Fitting a nanobody to a DUF4347 protein from Blastopirellula

A methionine on a β-strand offers a greasy, flexible side chain in a site dotted with glutamates. It belongs to our target, a DUF4347 domain-containing protein from Blastopirellula, and the binder facing it is a 121-residue nanobody. Every structure and outcome here comes from a model's prediction, and none has been measured.

The target, possibly one domain of the full protein: MSYGQMILLTAADPWDLERLEAHLCADCEAEPEIGMLISSSPEGARFLELQWEDWAIAVVYESGDIVRQESAEIAQSFAEFREDQERIANCSQRIIVMASDDPEMEHFHDFALLIESLEKLPGAVLFDPENETFS

The starting nanobody: QVQLQESGGGLVQAGGSLRLSCAASRSNVIYLSMNWYRQPPGMQRELVATITLGGRTDYADSVKGRFTISRDRARNTVYLQMNSLKPEDTGVYYCNAEAYTFETVRLSDYWGQGTQVTVSS

The predicted pose of the binder on its target:
């Protein structure tokens, strides 16, 4: 079972990793054992990392025309009967959530709490890219 | 780690058909597109077909109408149905994915090892 999640942001208000970190800290639902910080990959990509002793989550924020184009495609294909299809199609901001391997699913509750916190963002729409479903 | 494994290549006469498969790993990877490229003998690698997460398909002009890309989501496998094959379709066909992984945390390209397609006249 995969922990991947995409959150499409229908609101126009701009986000960034610093605002996401502040939101998660203020909401306090996700409680990583080691901590939360903005980090950089070796190639220079910035992300928010939540770290447990044996597991971690990476949270990536993206925006721009490519995000809008992909949001439109996702809405056309998978949101056909949703009342918010047009709002989804116009998303120019998204959050990508990825996790390290957890074959025993020991951290599913921790993942769910993080996703619940991100769902509180204004205009957040959760999309599971593996199963191609909205929740 | 993203792993892409192509299969289905071989020798076929002009006018014939082949179906290529690309099995993709599922472990903590978010695939935004799956693509087929080909490298004809002595030429540069070129994009042949794309299927995006949202289901949009695109094709190179040289194969439009003859090739169809499709996806089996349950098996995390992408197919390239190649009909009405021509000698100029000869080349090594590569599966490519644009995906996020926990290790790279950015949209990155991943490549298979390639499968040979030879179309004889």
């Amino acid at each position: 079972m995969s922990y991947g999640q995409m959150i499409l942001l229908t609101a126009a208000d701009p986000w960034d990793l610093e605002r996401l970190e502040a939101h998660l800290c203020a909401d306090c639902e996700a409680e990583p054992e080691i901590g939360m910080l903005i980090s950089s990959s070796p190639e220079g990509a910035r992300f928010l990392e939540l770290q447990w002793e044996d597991w971690a989550i990476a949270v990536v924020y993206e925006s721009g025309d490519i995000v809008r184009q992909e949001s439109a495609e996702i809405a056309q294909s998978f949101a056909e009967f949703r009342e918010d299809q047009e709002r989804i199609a116009n998303c120019s901001q998204r959050i990508i959530v990825m996790a390290s391997d957890d074959p025993e699913m020991e951290h599913f509750h921790d993942f769910a709490l993080l996703i619940e916190s991100l769902e509180k963002l204004p205009g957040a729409v959760l999309f599971d890219p593996e199963n191609e479903t909205f929740s | 780690q993203v792993q892409l494994q192509e299969s289905g290549g071989g020798l076929v006469q002009a006018g014939g058909s082949l179906r290529l498969s690309c099995a993709a790993s599922r472990s903590n990877v978010i695939y935004l597109s799956m693509n087929w490229y080909r490298q004809p003998p002595g030429m540069q690698r070129e994009l042949v077909a794309t299927i995006t997460l949202g289901g949009r398909t695109d094709y190179a002009d040289s194969v439009k109408g003859r090739f169809t890309i499709s996806r089996d989501r349950a098996r995390n496998t992408v197919y390239l149905q190649m009909n009405s094959l021509k000698p100029e379709d000869t080349g090594v066909y590569y599966c490519n994915a644009e995906a996020y992984t926990f290790e790279t945390v950015r949209l990155s390209d991943y490549w298979g090892q390639g499968t040979q397609v030879t179309v004889s006249s």

Numbering runs sequentially along each chain, without an antibody scheme. At the start, the nanobody's CDR3 loop covers the target's strands around that methionine, M98. CDR2 meets the target helix bearing E73 and S77, and CDR1 reaches nearby loops. Each mutant is made from, and compared with, the current lead, meaning the best nanobody so far.

1. R106G: a better binder, by prediction. This CDR3 arginine lies against target E43 and A45, whereas glycine only grazes A45. Elsewhere, binder Y100 gains a hydrogen bond to target R94, and binder V105 leaves target M98. Shedding the long side chain may let the loop settle differently. This mutant becomes the current lead.

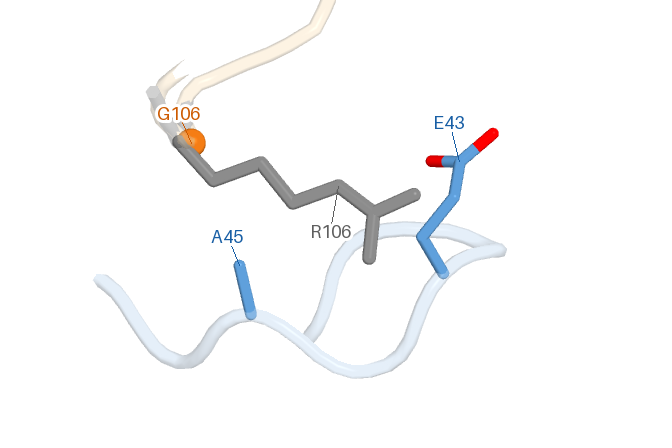
R106G beside target E43 and A45, with the old side chain gray, the new one orange and target residues blue. Here and below, any dashes link polar atoms that lie close in one sampled model; the text counts only contacts that most of the models share.

2. In complex with the target, the G54A mutant is predicted to bind less favorably than the current lead. This CDR2 position keeps its backbone hydrogen bond to target S77, and the added methyl meets target E73. The contacts do not explain the drop, and glycine stays.

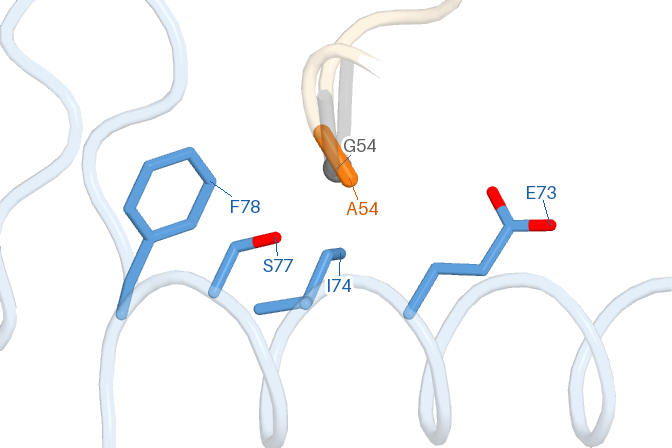
G54A beside target E73, I74, S77 and F78.

3. The F102Y mutant's affinity is estimated to be close to that of the current lead. In CDR3, the phenylalanine nestles against target A56, I57, A58, M98, A99 and S100. Tyrosine adds a hydrogen bond to target E49 but gives up M98, perhaps an even trade. The mutation is not adopted.

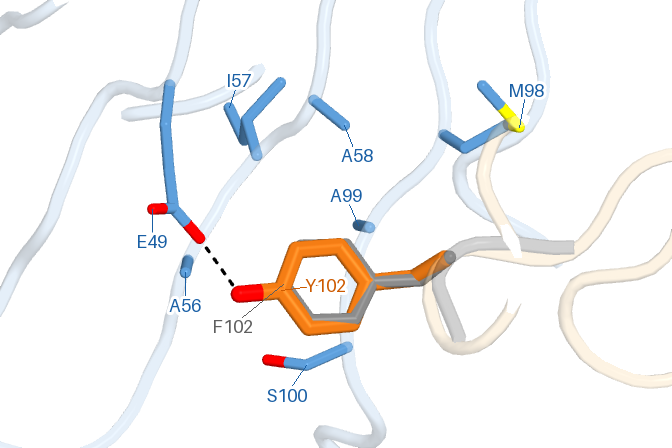
F102Y among target E49, A56 to A58 and M98 to S100.

4. After L53F and F102K, the nanobody is predicted to bind far more loosely. L53, in CDR2, rests against target I74 and P129, while binder F102 covers the patch around target A58. The model cannot place the mutant reliably. A bulkier residue at 53 or a charge on that largely nonpolar patch could be responsible, and both are discarded.

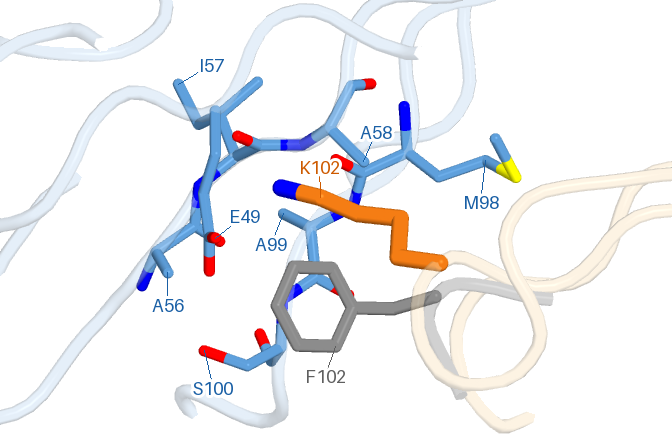
F102K laid onto the earlier design's pose, near target A56, A58 and M98.

5. With R56Y and Y100N, interaction with the target is expected to be strongly disfavored. CDR2's R56 forms a salt bridge with target E73. CDR3's Y100 hydrogen-bonds to target E62 and R94 and lies across I96 and M98. The mutant, missing both a charge and that ring, has no dependable placement. Their effects cannot be separated, and the current lead stands.

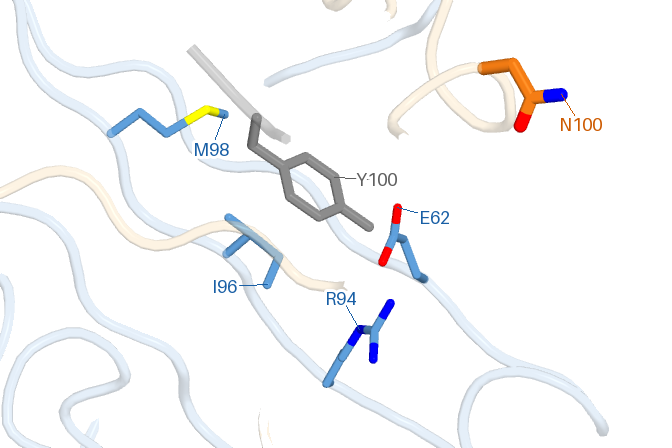
Y100N laid onto the earlier design's pose, near target E62, R94, I96 and M98.

6. N28T with T101E: a much worse binder in the model. CDR1's N28 loses its hydrogen bond to target D101, and the nanobody sits differently, with the new threonine just brushing target A45. In CDR3, T101 skims target M98, while its replacement finds no lasting partner. Added negative charge may suit this acidic site poorly, but either mutation could be at fault. Neither is kept.

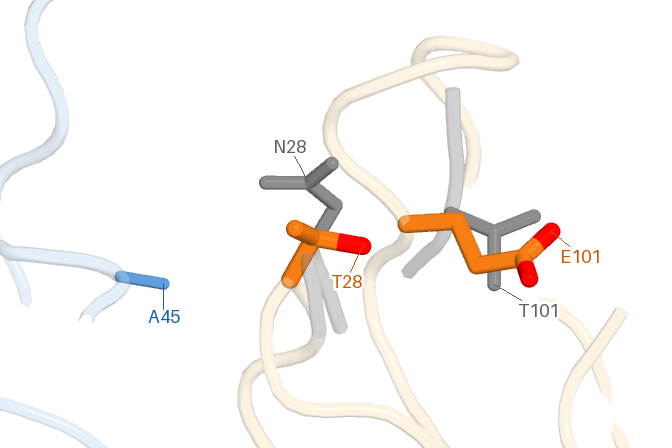
N28T and T101E with target A45, the old binder laid onto the new pose.

7. The mutant carrying G55R and F102Y is computed to bind more favorably than the current lead. CDR2's G55 hardly reaches target S77, but arginine lies along S77 and F78 and forms a salt bridge with target E132. Binder Y102 again hydrogen-bonds to target E49. Since F102Y alone makes little difference, the arginine probably drives the gain. Both mutations carry forward.

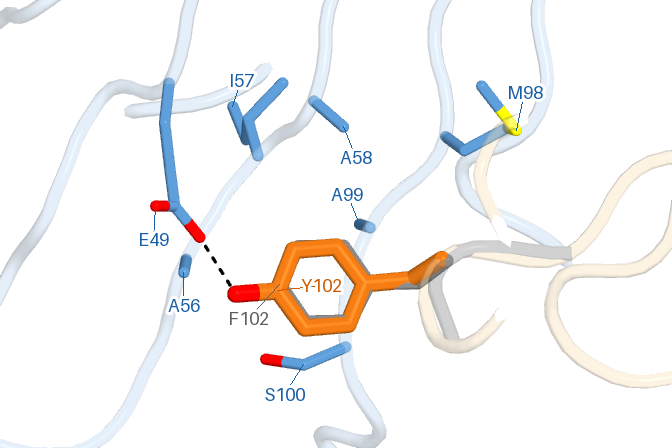
F102Y with target E49, A56 to A58 and M98 to S100.

8. The G54R mutant's affinity is estimated to be far lower than that of the current lead. Glycine brings the CDR2 backbone close enough to hydrogen-bond with target S77, and with arginine no convincing complex emerges. There is probably too little room beside the helix for so large a side chain, and the mutation is dropped.

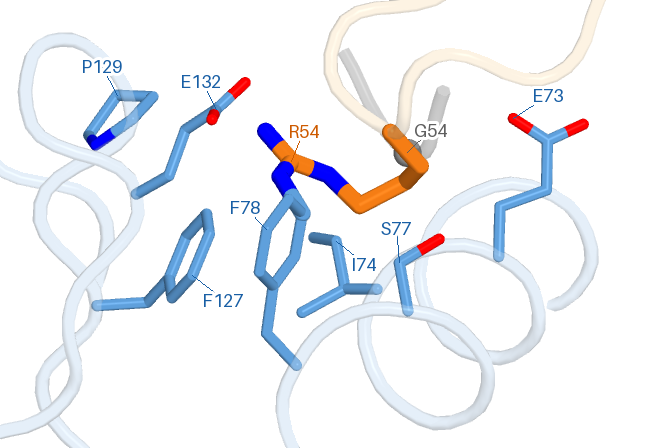
G54R among target E73, I74, S77, F78 and F127.

9. After V105G, the nanobody is predicted to bind much more loosely. The CDR3 valine leans on target F47, whereas glycine only grazes target R94. The nanobody shifts: its N28 loses a hydrogen bond to the backbone of target Y3, and its I30 leaves target G4 and P129. A side chain at 105 may brace the wider interface. Valine stays.

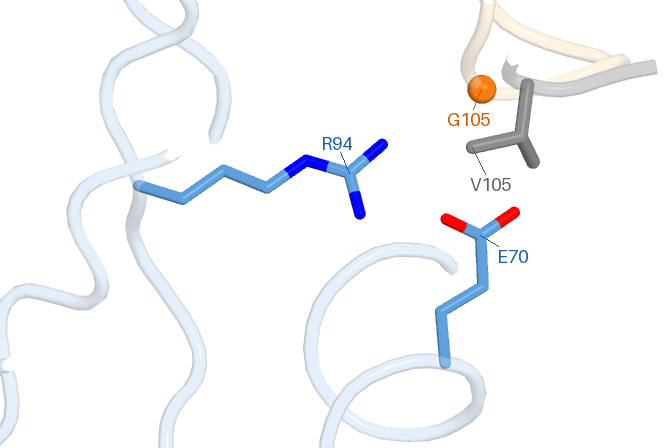
V105G with target E70 and R94, the old binder laid onto the new pose.

10. With I30M and T101R, interaction with the target is expected to be about the same. In CDR1, methionine keeps the isoleucine's contacts with target G4 and P129 and extends to Q5, I96 and M98. Arginine at binder position 101 only skims target M98, as threonine does. Binder N28 also gains a hydrogen bond to the backbone of target A99. The extra contacts bring no clear benefit, and the pair is set aside.

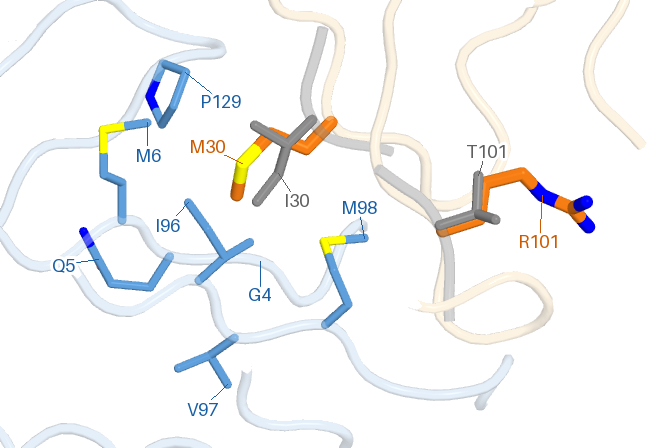
I30M and T101R near target G4, Q5, I96, M98 and P129.

11. Y100S: a far worse binder, as computed. Serine retains a hydroxyl but lacks the ring that covers target I96 and M98, and probably the reach to hydrogen-bond with target E62 and R94. The model finds no trustworthy arrangement. This single mutation points to the CDR3 tyrosine as an anchor, consistent with mutant 5, and Y100 remains.

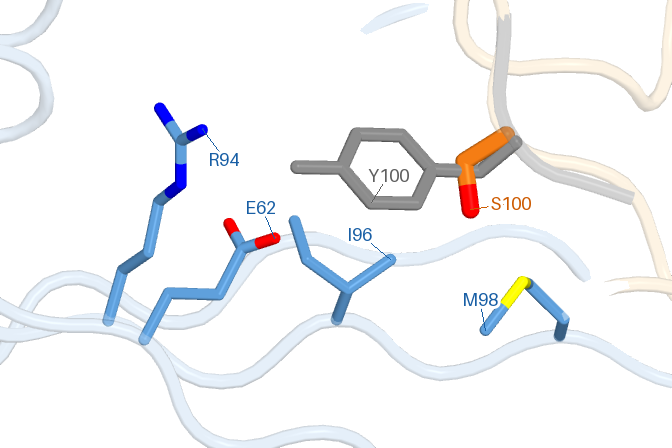
Y100S laid onto the earlier design's pose, near target E62, R94, I96 and M98.

12. The mutant combining G54A and V105G is predicted to bind far less favorably than the current lead. It alters the CDR2 residue bonded to target S77 and removes the CDR3 side chain touching target F47, leaving the binding geometry uncertain. V105G alone causes a large predicted loss, so it could account for this one. Both mutations are dropped.

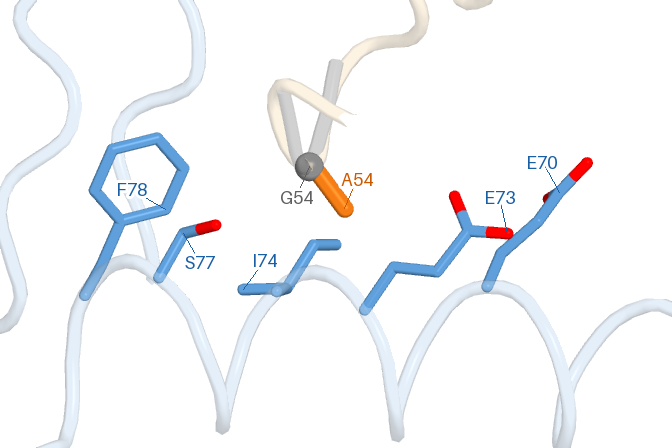
G54A laid onto the earlier design's pose, near target E73, I74 and S77.

13. With L53Y and G54H, affinity is estimated to be far below that of the current lead. Binder L53 fits among target I74, F127 and P129, next to the backbone bond from binder G54 to target S77. The mutant cannot be positioned with confidence. Neighboring rings plausibly overcrowd this part of CDR2, though neither is tested alone. The current lead is unchanged.

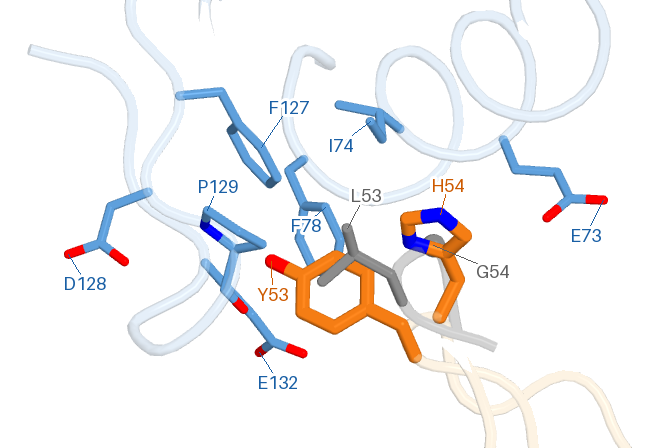
L53Y and G54H among target E73, I74, F78, F127 and P129.

14. After G54A and V105A, the nanobody is predicted to bind much as before. Binder A105 still touches target F47, which glycine fails to do. Binder A54 keeps the bond to target S77 and meets E73 and I74. Binder T52 loses its hydrogen bond to target E73, while binder I30, L32 and Y102 gain contact with target Q5, E70 and M98, respectively. Alanine at 54 thus seems tolerable in some settings, but neither mutation is adopted.

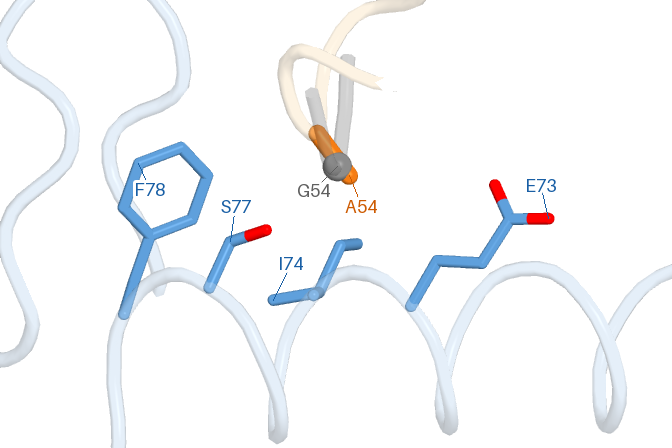
G54A next to target E73, I74, S77 and F78.

15. With I30S and T104S, interaction with the target is expected to be strongly disfavored. In CDR1, serine loses target G4 and scarcely reaches P129, and binder N28 loses its bond to the backbone of target Y3. In CDR3, position 104 gives up only a faint touch on target S41. The lost isoleucine is the likelier cause, though it is not isolated. Both mutations are discarded.

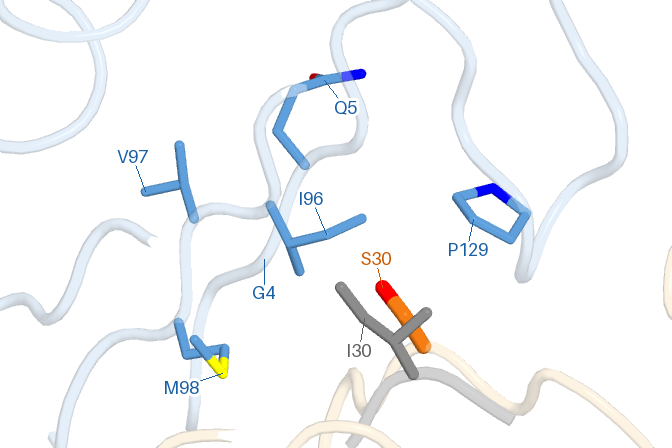
I30S near target G4, Q5, M98 and P129.

16. R26S with V105F: a better binder, according to the model. In CDR1, serine forfeits the arginine's salt bridge with target E130 and finds no stable partner. In CDR3, phenylalanine keeps target F47 and extends to S41, while binder L32 and Y102 pick up target E70 and M98, respectively. The ring's broader coverage may outweigh the lost charge pair, although neither mutation is tested alone. Both enter the current lead.

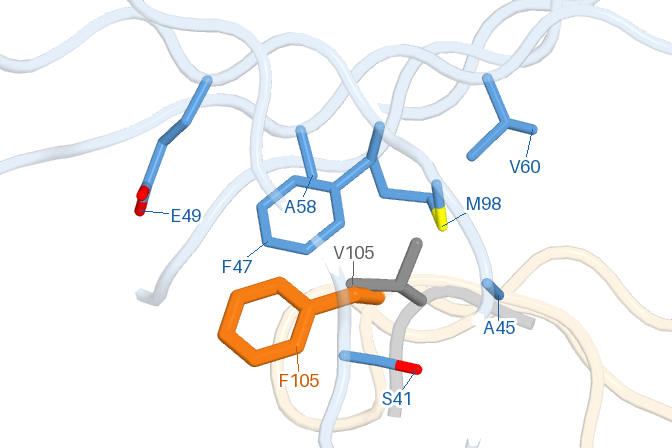
V105F among target S41, A45, F47, V60 and M98.

17. The mutant with T52V and L53I is predicted to bind less favorably than the current lead. In CDR2, valine still touches target E73 but lacks threonine's hydrogen-bonding hydroxyl. Isoleucine keeps target I74 and F127 while losing M6 and P129, perhaps because it branches closer to the backbone than leucine. Binder L32 also leaves target E70. Either mutation could contribute, and neither is kept.

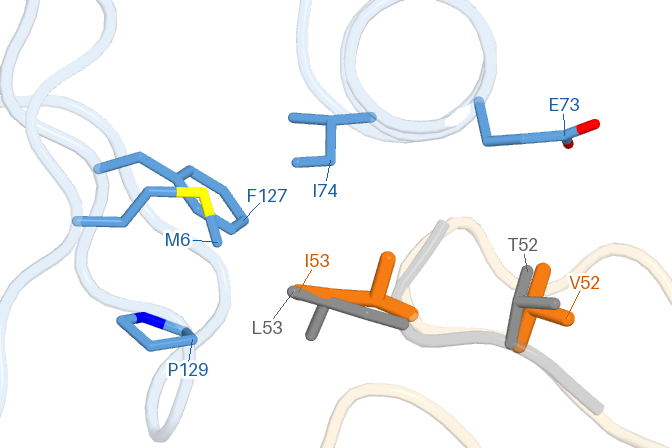
L53I and T52V near target M6, E73, I74, F127 and P129.

The best design overall is mutant 16, which carries R26S, G55R, F102Y, V105F and R106G. It is predicted to bind far better than the starting nanobody, and its interface is modelled with confidence.

Its sequence: QVQLQESGGGLVQAGGSLRLSCAASSSNVIYLSMNWYRQPPGMQRELVATITLGRRTDYADSVKGRFTISRDRARNTVYLQMNSLKPEDTGVYYCNAEAYTYETFGLSDYWGQGTQVTVSS

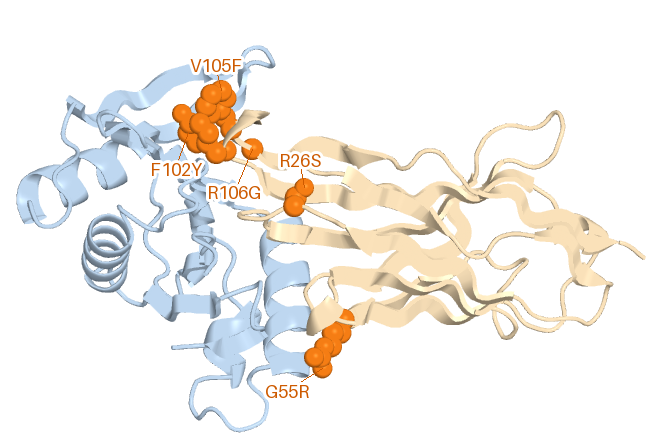
The whole final complex, with the target pale blue, the binder pale orange and side chains that differ from the start as orange spheres.

So what does this target want? Across its strands, the predictions favor aromatic side chains from CDR3. Binder Y100 covers target I96 and M98 while bonding to E62 and R94. Position 102 takes tyrosine or phenylalanine beside target A58. Position 105 needs a nonpolar side chain against target F47, with phenylalanine in the best design, and glycine is preferred to arginine at 106.

Along the target's helix, the predictions favor a close-fitting CDR2, with a hydrogen-bonding threonine at 52, leucine at 53 and glycine at 54. Arginines complement the nearby acids: binder R56 pairs with target E73, and binder R55 and framework R73 with target E132. In CDR1, the favored residues are an asparagine at 28 that bonds to the target's backbone and a sizable hydrophobic residue at 30.

The clearest things to avoid in the binder are a large side chain at 54, a small one at 100 and glycine at 105. Rings at 53, serine at 30, glutamate at 101 and lysine at 102 also appear in mutants with poor predicted binding, though only alongside other mutations.